# Refining a minibinder against a DinB family protein

A phenylalanine on a loop, close to a histidine and a helix-borne tryptophan, marks this site on a DinB family protein from an Anaerolineae bacterium. All structures and binding outcomes here were computed, not measured.

Target: MTLDLIRDYYDYHFTVNRKIWDACITKLTNEQFLEAVDYGVGSIRDHVVHMMSVDNAWFGDLIGEKFVAHMDPEHYPSRGKIRETWDDVEQKIRGILASLDESLLAKPFPDSDEKFSHGQMLLHVVNHGTDHRAQLLRMLNEHGVETFPQDYIIFTLGRM

Starting binder, 91 residues: MKQYEKYIRFLAVNRDGEDAEAIYSVRVTEKQAKRAAKHFAQVPELDVSAEYSDGRVRVVVRAEGKTDDEIRELGKQVAVFIVAKPVPLYI

This is the structural model for those sequences.
């Protein structure tokens, strides 16, 4: 596993997150976007706020931020605010990834009792995003929105 | 936040002049509670204490110059941080 491959994987992560937003989420009514769901994280709004919040929290931990506040979906009722915040989170993460050293990937992530590497943390963030995107794509389809396959290989082949 | 709300319970806001505190009860393991106490001991910007008993930690967040709403929100953010970190609830 190389840092170049990780940076490519995150380019996928940002690209596919933006595609689900631009191609699908923007097509929802506000009612559909906020509709309560009695499963998992909740509404489509709850999912996207959760995704950007968790990405931000992981990378805050990576750079040693002492306290990264989680984002409360109640403070994000509008897609405009969410999009702006998510762009800020992406920009932060891109900057962090650009500054990483290859030797960090094998080092234990800073947790006193849990055993996983920085490389495993970096993979988990994208894997976590894939889980929530899969749920979002199903929810979007149920609202009648045309969706797309989110497979990583589609991105790698330049078809995303 | 909704996935975390079942683990946190607001107890009180107390005030003595400019000094305010918010108190939360947070469902965690003893290991999570010890990690939280150790973590916040190294965060001089925040006055946080965490005392574990019976599967819950009593979290007290104190500050000067905050309104009741502000200290309550800060307390909620600390409570969520404790529950969510590191892995079990970043999901």
């Amino acid at each position: 596993m190389t840092l170049d491959l990780i940076r490519d994987y995150y380019d996928y992560h940002f690209t596919v997150n933006r595609k689900i937003w631009d191609a699908c989420i923007t097509k929802l009514t506000n009612e559909q976007f906020l509709e309560a769901v009695d499963y998992g994280v909740g509404s489509i709004r709850d999912h996207v706020v959760h995704m950007m919040s968790v990405d931000n929290a992981w990378f805050g931990d990576l750079i040693g931020e002492k306290f990264v506040a989680h984002m409360d979906p109640e403070h994000y009722p509008s897609r405009g605010k969410i999009r702006e915040t998510w762009d800020d989170v992406e920009q932060k993460i891109r900057g962090i990834l650009a500054s990483l050293d290859e030797s960090l990937l094998a080092k234990p992530f800073p947790d006193s009792d849990e055993k996983f590497s920085h490389g495993q943390m970096l993979l988990h963030v994208v894997n976590h995003g894939t889980d929530h995107r899969a749920q979002l794509l199903r929810m979007l389809n149920e609202h009648g929105v045309e969706t797309f396959p989110q497979d990583y290989i589609i991105f790698t082949l330049g078809r995303m | 936040m909704k996935q975390y709300e079942k683990y946190i319970r607001f107890l009180a806001v107390n005030r003595d002049g400019e000094d305010a505190e918010a108190i939360y009860s947070v469902r965690v393991t003893e290991k999570q509670a010890k990690r939280a106490a150790k973590h916040f001991a190294q965060v001089p910007e925040l006055d946080v204490s965490a005392e574990y008993s019976d599967g819950r930690v009593r979290v007290v967040v104190r500050a000067e110059g905050k309104t009741d709403d502000e200290i309550r929100e800060l307390g909620k953010q600390v409570a969520v941080f404790i529950v969510a970190k590191p892995v079990p609830l970043y999901i």

Each round changed the parent, meaning the best binder so far, and was compared with it.

## Round 1: Position 86

Tyrosine went in place of Pro86, a third-helix residue that grazed the target's Asp111 and Glu114. Its introduction gave much tighter predicted binding, and the variant became the parent.

Tyr86 itself only brushed Asp111, but the binder's Arg35 gained a hydrogen bond to that residue's backbone, while a few contacts elsewhere disappeared. Removing a helix-straining proline may have helped the binder settle.

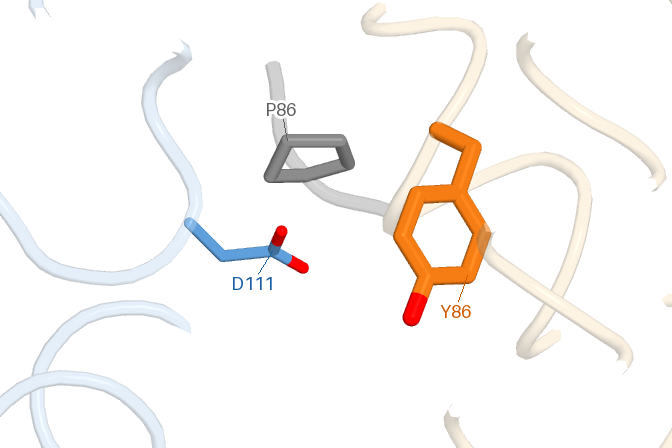
Tyrosine (orange) in place of Pro86 (gray, overlaid on the new pose), beside target Asp111 (blue). Dashes in these pictures mark polar contacts in a single prediction; some don't hold up in repeat predictions, and the text doesn't count them.

## Round 2: Positions 35, 85 and 91

Histidine went in place of Arg35, glutamate in place of Lys85, and leucine in place of Ile91. The first two had formed salt bridges with target Asp111 and Asp61, respectively; Ile91's backbone had hydrogen-bonded to target His50. With these changes, the modelled binder held on less firmly.

His35 bonded to target Asp113 and Leu91 rested on His50, but Glu85 put a negative charge near Asp61. Trading salt bridges for repulsion probably hurt.

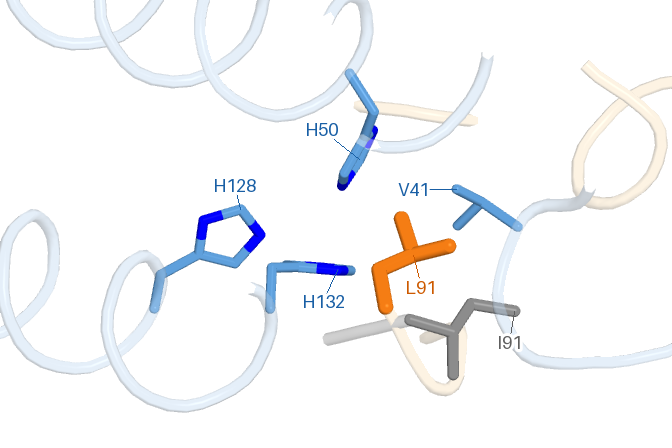
Leucine in place of Ile91, with target Val41, His50, His128 and His132.

## Round 3: Positions 73, 77 and 90

This round put histidine in place of Glu73, arginine in place of Gln77, and alanine in place of Tyr90. Glu73 had sat near the target's like-charged Asp72, Gln77 had grazed its Phe67 and Ala69, and Tyr90 had lacked a steady partner. Predicted binding strength seemed far below the parent's.

His73 bonded to target His75 and Arg77 leaned on Ala69, while binder Arg35 lost its backbone bond to Asp111. These contacts hardly explain so large a drop.

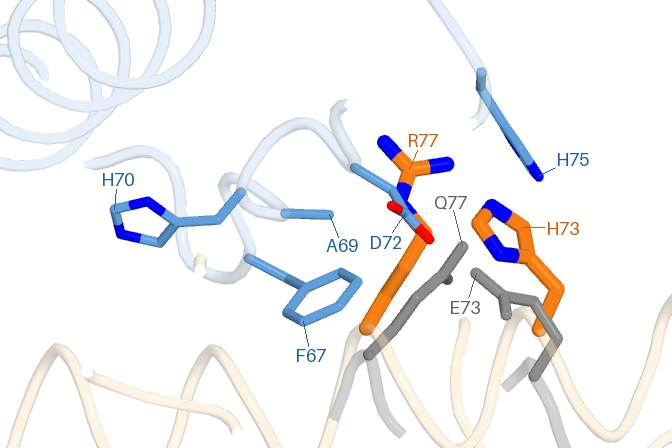
Histidine in place of Glu73 and arginine in place of Gln77, with target Phe67, Ala69, Asp72 and His75.

## Round 4: Position 42

Glycine went in place of Gln42, a second-helix residue hydrogen-bonded to target Lys66. The predicted consequence was preserved binding, and the parent stayed.

Gly42 scarcely reached Lys66, while binder Tyr86 gained a hydrogen bond to target Asp111. The glutamine's bond appeared dispensable.

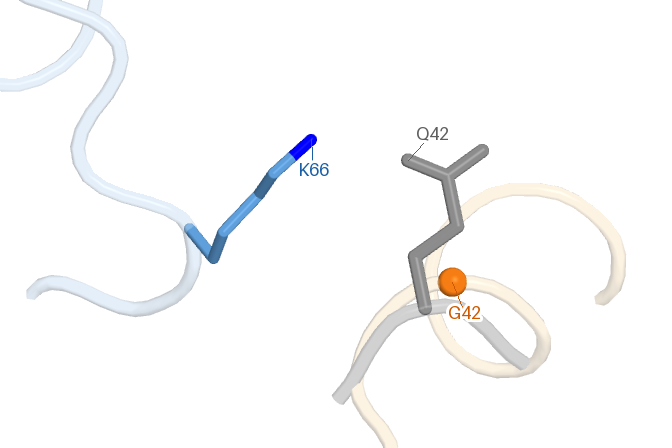
Glycine in place of Gln42, beside target Lys66.

## Round 5: Positions 44 and 89

Aspartate went in place of Pro44 and glycine in place of Leu89, both loop residues without steady target contact. The computed outcome was a gain in binding, making this the parent.

Neither newcomer engaged the target. However, binder Lys85 and Tyr86 met target Asp111, the tyrosine through a hydrogen bond, and Ile91 settled against target Trp58. Altered loop flexibility may have allowed this.

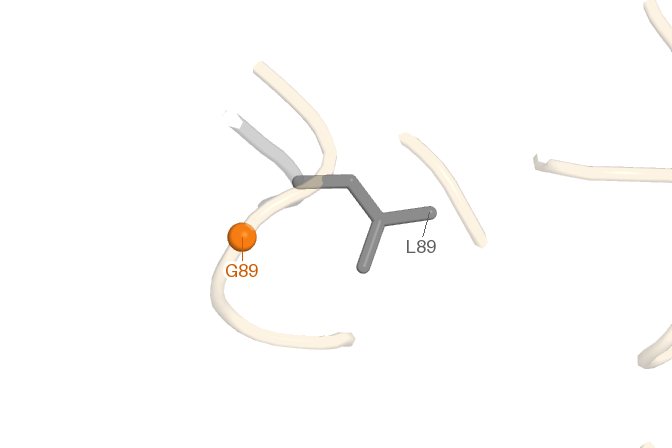
Glycine in place of Leu89, with no target residue near enough to draw.

## Round 6: Positions 42, 50 and 88

Glycine went in place of Gln42, leucine in place of strand residue Ala50, and methionine in place of third-helix Pro88. Only Gln42 had touched the target, lightly, at Lys66. Introducing all three gave tighter predicted binding, and they were carried forward.

The new residues added no direct contacts. Binder Tyr4 now lay against target His70, and Tyr90 against Ala57 and Trp58, although Lys85 and Ile91 lost contacts. The benefit was probably indirect and cannot be assigned to one change.

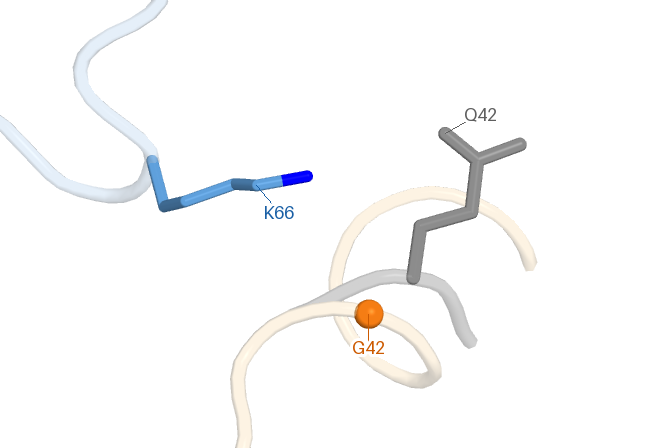
Glycine in place of Gln42, near target Lys66.

## Round 7: Position 86

Histidine went in place of Tyr86, which hydrogen-bonded to target Asp111. With histidine, the binder was predicted to hold less firmly.

His86 found no steady partner, and binder Arg35 moved its salt bridge from target Asp111 to Asp113. The shorter side chain probably could not match the reach of tyrosine's hydroxyl.

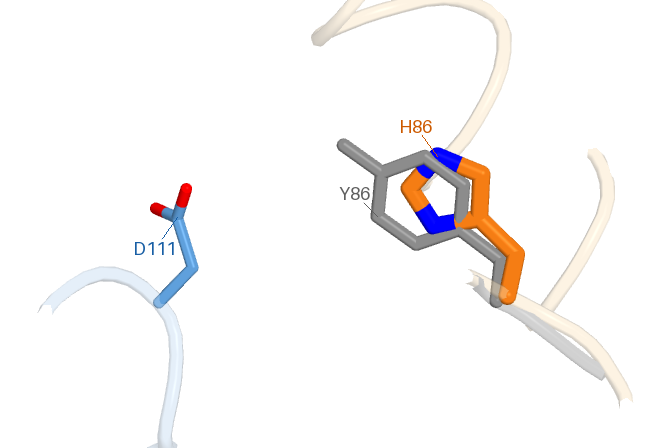
Histidine in place of Tyr86, near target Asp111.

## Round 8: Positions 1 and 86

Alanine went in place of Met1, which rested on target Asp72 and Pro73, and histidine in place of Tyr86, the partner of target Asp111. Binding strength in the model seemed lower than the parent's.

Ala1 kept only Pro73, and His86 again lacked steady contact. Since histidine alone had brought a drop, alanine's share was unclear.

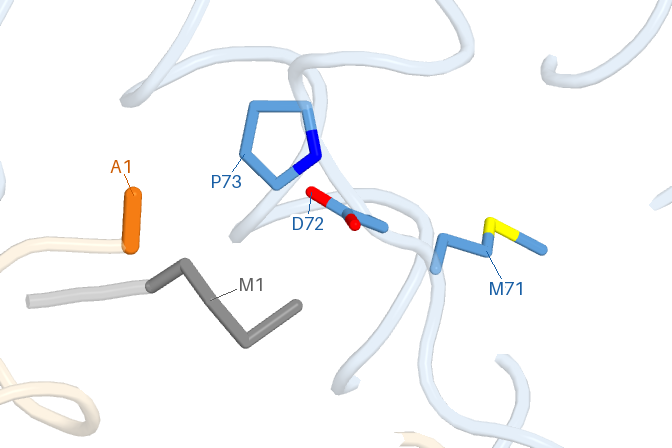
Alanine in place of Met1, with target Met71, Asp72 and Pro73.

## Round 9: Positions 73 and 91

Lysine went in place of Glu73, near target Asp72, and valine in place of Ile91, which skimmed target His50 and His128. The expected consequence was essentially unchanged binding, so the parent remained.

Lys73 grazed target His75 and Val91's backbone bonded to His50, but binder Lys76 lost its salt bridge to Asp72. That loss may have offset any relief from repulsion.

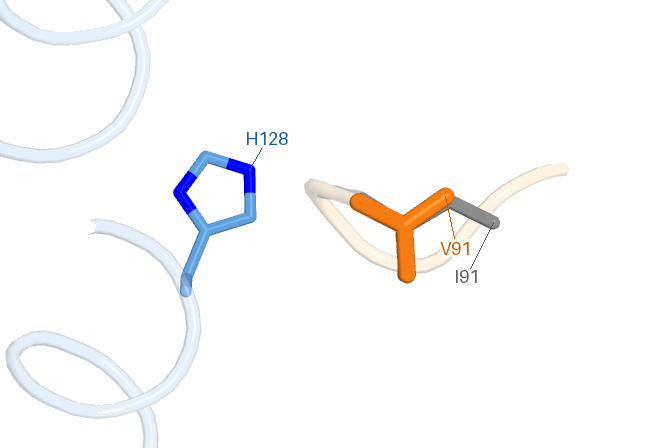
Valine in place of Ile91, beside target His128.

## Round 10: Positions 3 and 90

Methionine went in place of Gln3, which touched target Val41 and hydrogen-bonded to His50. Phenylalanine went in place of Tyr90, which lay against target Ala57, Trp58 and His70 and hydrogen-bonded to Asp61. The predicted outcome was a large loss of binding.

Met3 still contacted Val41 and His50, but Phe90 only skimmed the surface. Neither could make its predecessor's hydrogen bond, and the binder's hydrogen bonds to Asp111 also vanished. The polar groups may have held the interface in register.

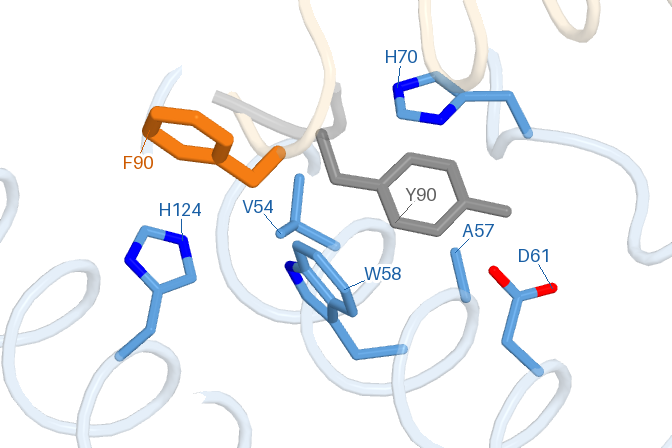
Phenylalanine in place of Tyr90, with target Ala57, Trp58, Asp61 and His70.

## Round 11: Positions 1 and 77

Phenylalanine went in place of Met1, against target Asp72 and Pro73, and tryptophan in place of Gln77, against target Ala69. Introducing them gave far looser predicted binding.

The variant could not be placed reliably on the target. Either bulky ring might have crowded the interface.

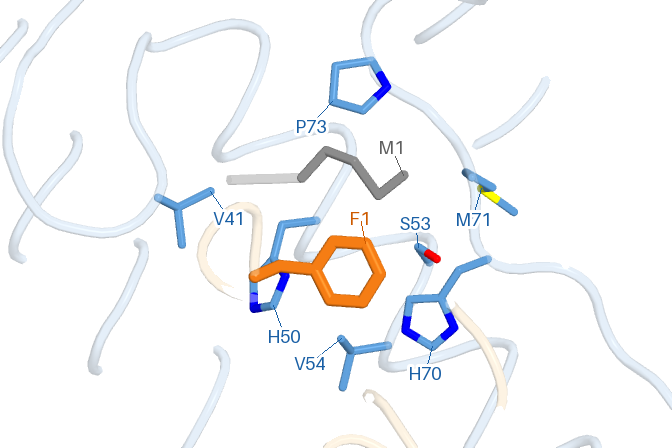
Phenylalanine in place of Met1, overlaid on the parent's pose, with target His50, His70, Met71 and Pro73.

## Round 12: Positions 39 and 46

Glutamine went in place of His39, which lay on target Lys66 and bonded to its backbone, and asparagine in place of Leu46, which rested on target Phe67. With both, the modelled binder held much less firmly.

No dependable binding pose emerged. Polar asparagine plausibly suited the phenylalanine ring poorly, though losing the histidine may also have mattered.

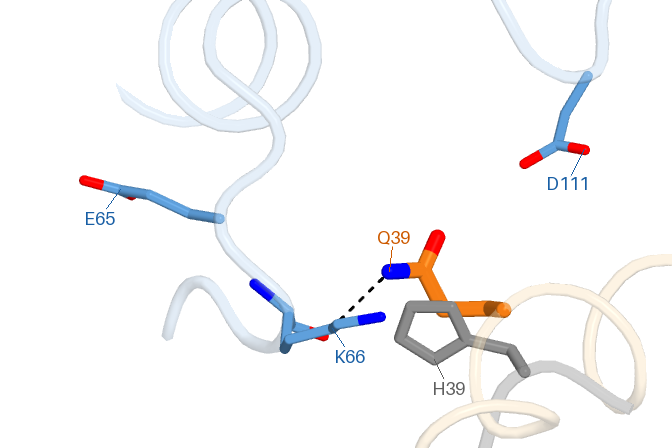
Glutamine in place of His39, with target Glu65, Lys66 and Asp111.

## Round 13: Positions 4 and 86

Serine went in place of first-helix Tyr4, which packed against and hydrogen-bonded to target His70, and lysine in place of Tyr86, bonded to target Asp111. Computed binding strength fell well below the parent's.

Neither replacement kept steady contact, even though lysine's charge complements aspartate. The binder shifted, losing Met1's packing and Gln3's bond to target His50. Removing both rings probably left it poorly anchored.

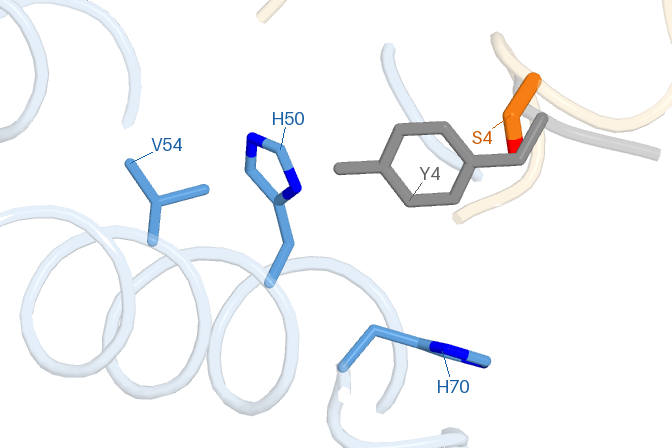
Serine in place of Tyr4, with target His50, Val54 and His70.

## Round 14: Position 89

Valine went in place of Gly89, which brushed target Trp58. The predicted consequence was steady binding, and the parent was kept.

Val89 nestled against Trp58, but this extra hydrophobic contact apparently added little.

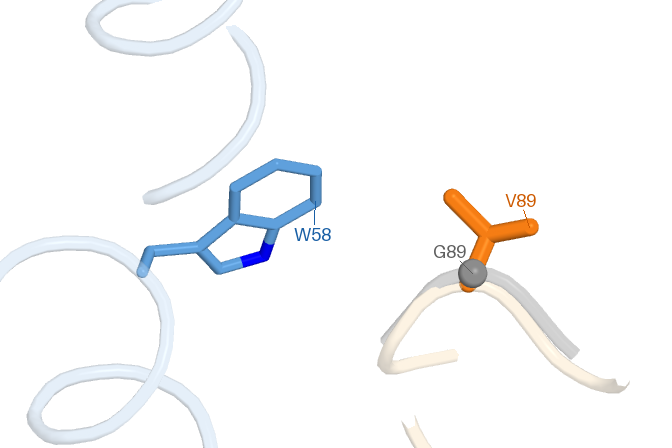
Valine in place of Gly89, beside target Trp58.

## Round 15: Positions 81 and 89

Tyrosine went in place of third-helix Phe81, which lay on target Phe67, and proline in place of Gly89, near target Trp58. The modelled outcome was a loss of binding.

Tyr81 kept Phe67 and also reached target Val68, while Pro89 only brushed Trp58. The contacts leave the decline unexplained; a partly buried hydroxyl or stiffer loop could be responsible.

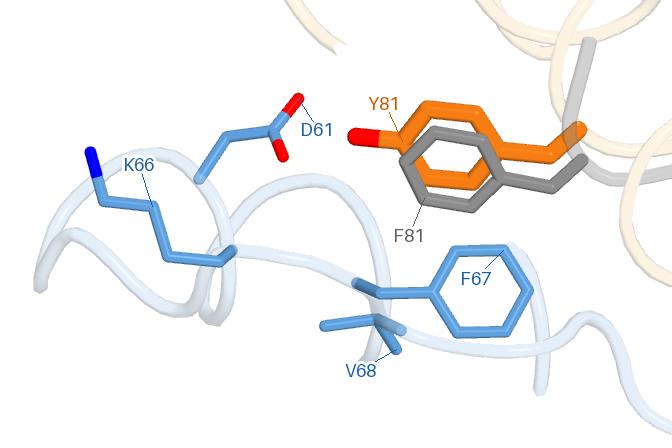
Tyrosine in place of Phe81, with target Asp61, Lys66, Phe67 and Val68.

## What this target wants

The best design came from round 6, with far stronger predicted binding than the start. It carried Gly42, Asp44, Leu50, Tyr86, Met88 and Gly89.

Final binder: MKQYEKYIRFLAVNRDGEDAEAIYSVRVTEKQAKRAAKHFAGVDELDVSLEYSDGRVRVVVRAEGKTDDEIRELGKQVAVFIVAKYVMGYI

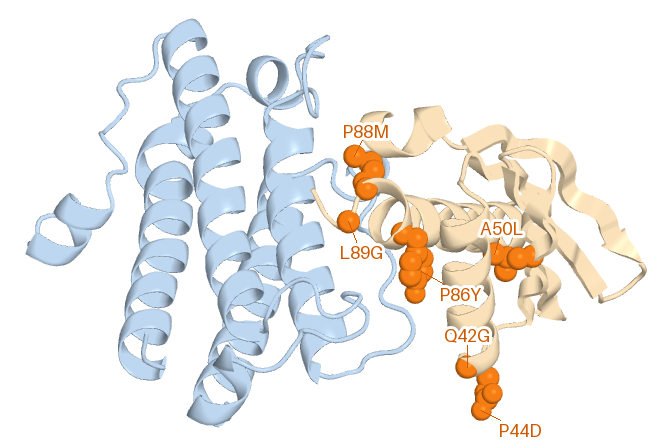
The final complex, with the target pale blue, the binder pale orange and changed side chains as orange spheres.

The predictions favored hydrophobic binder residues at 40, 46, 78 and 81 around target Phe67, with His39 against target Lys66. They favored tyrosines at 4, 86 and 90, hydrogen-bonding to target His70, Asp111 and Asp61, and polar Gln3 beside target His50. Positive side chains at 31, 35, 76 and 85 complemented the target's aspartates.

Positions 42 and 89 tolerated some variation. Histidine at 86 was disfavored on its own. Other warnings came only from combined changes: a negative charge at 85, bulky rings at 1 and 77, a polar residue at 46, and loss of tyrosine at 4 or 90.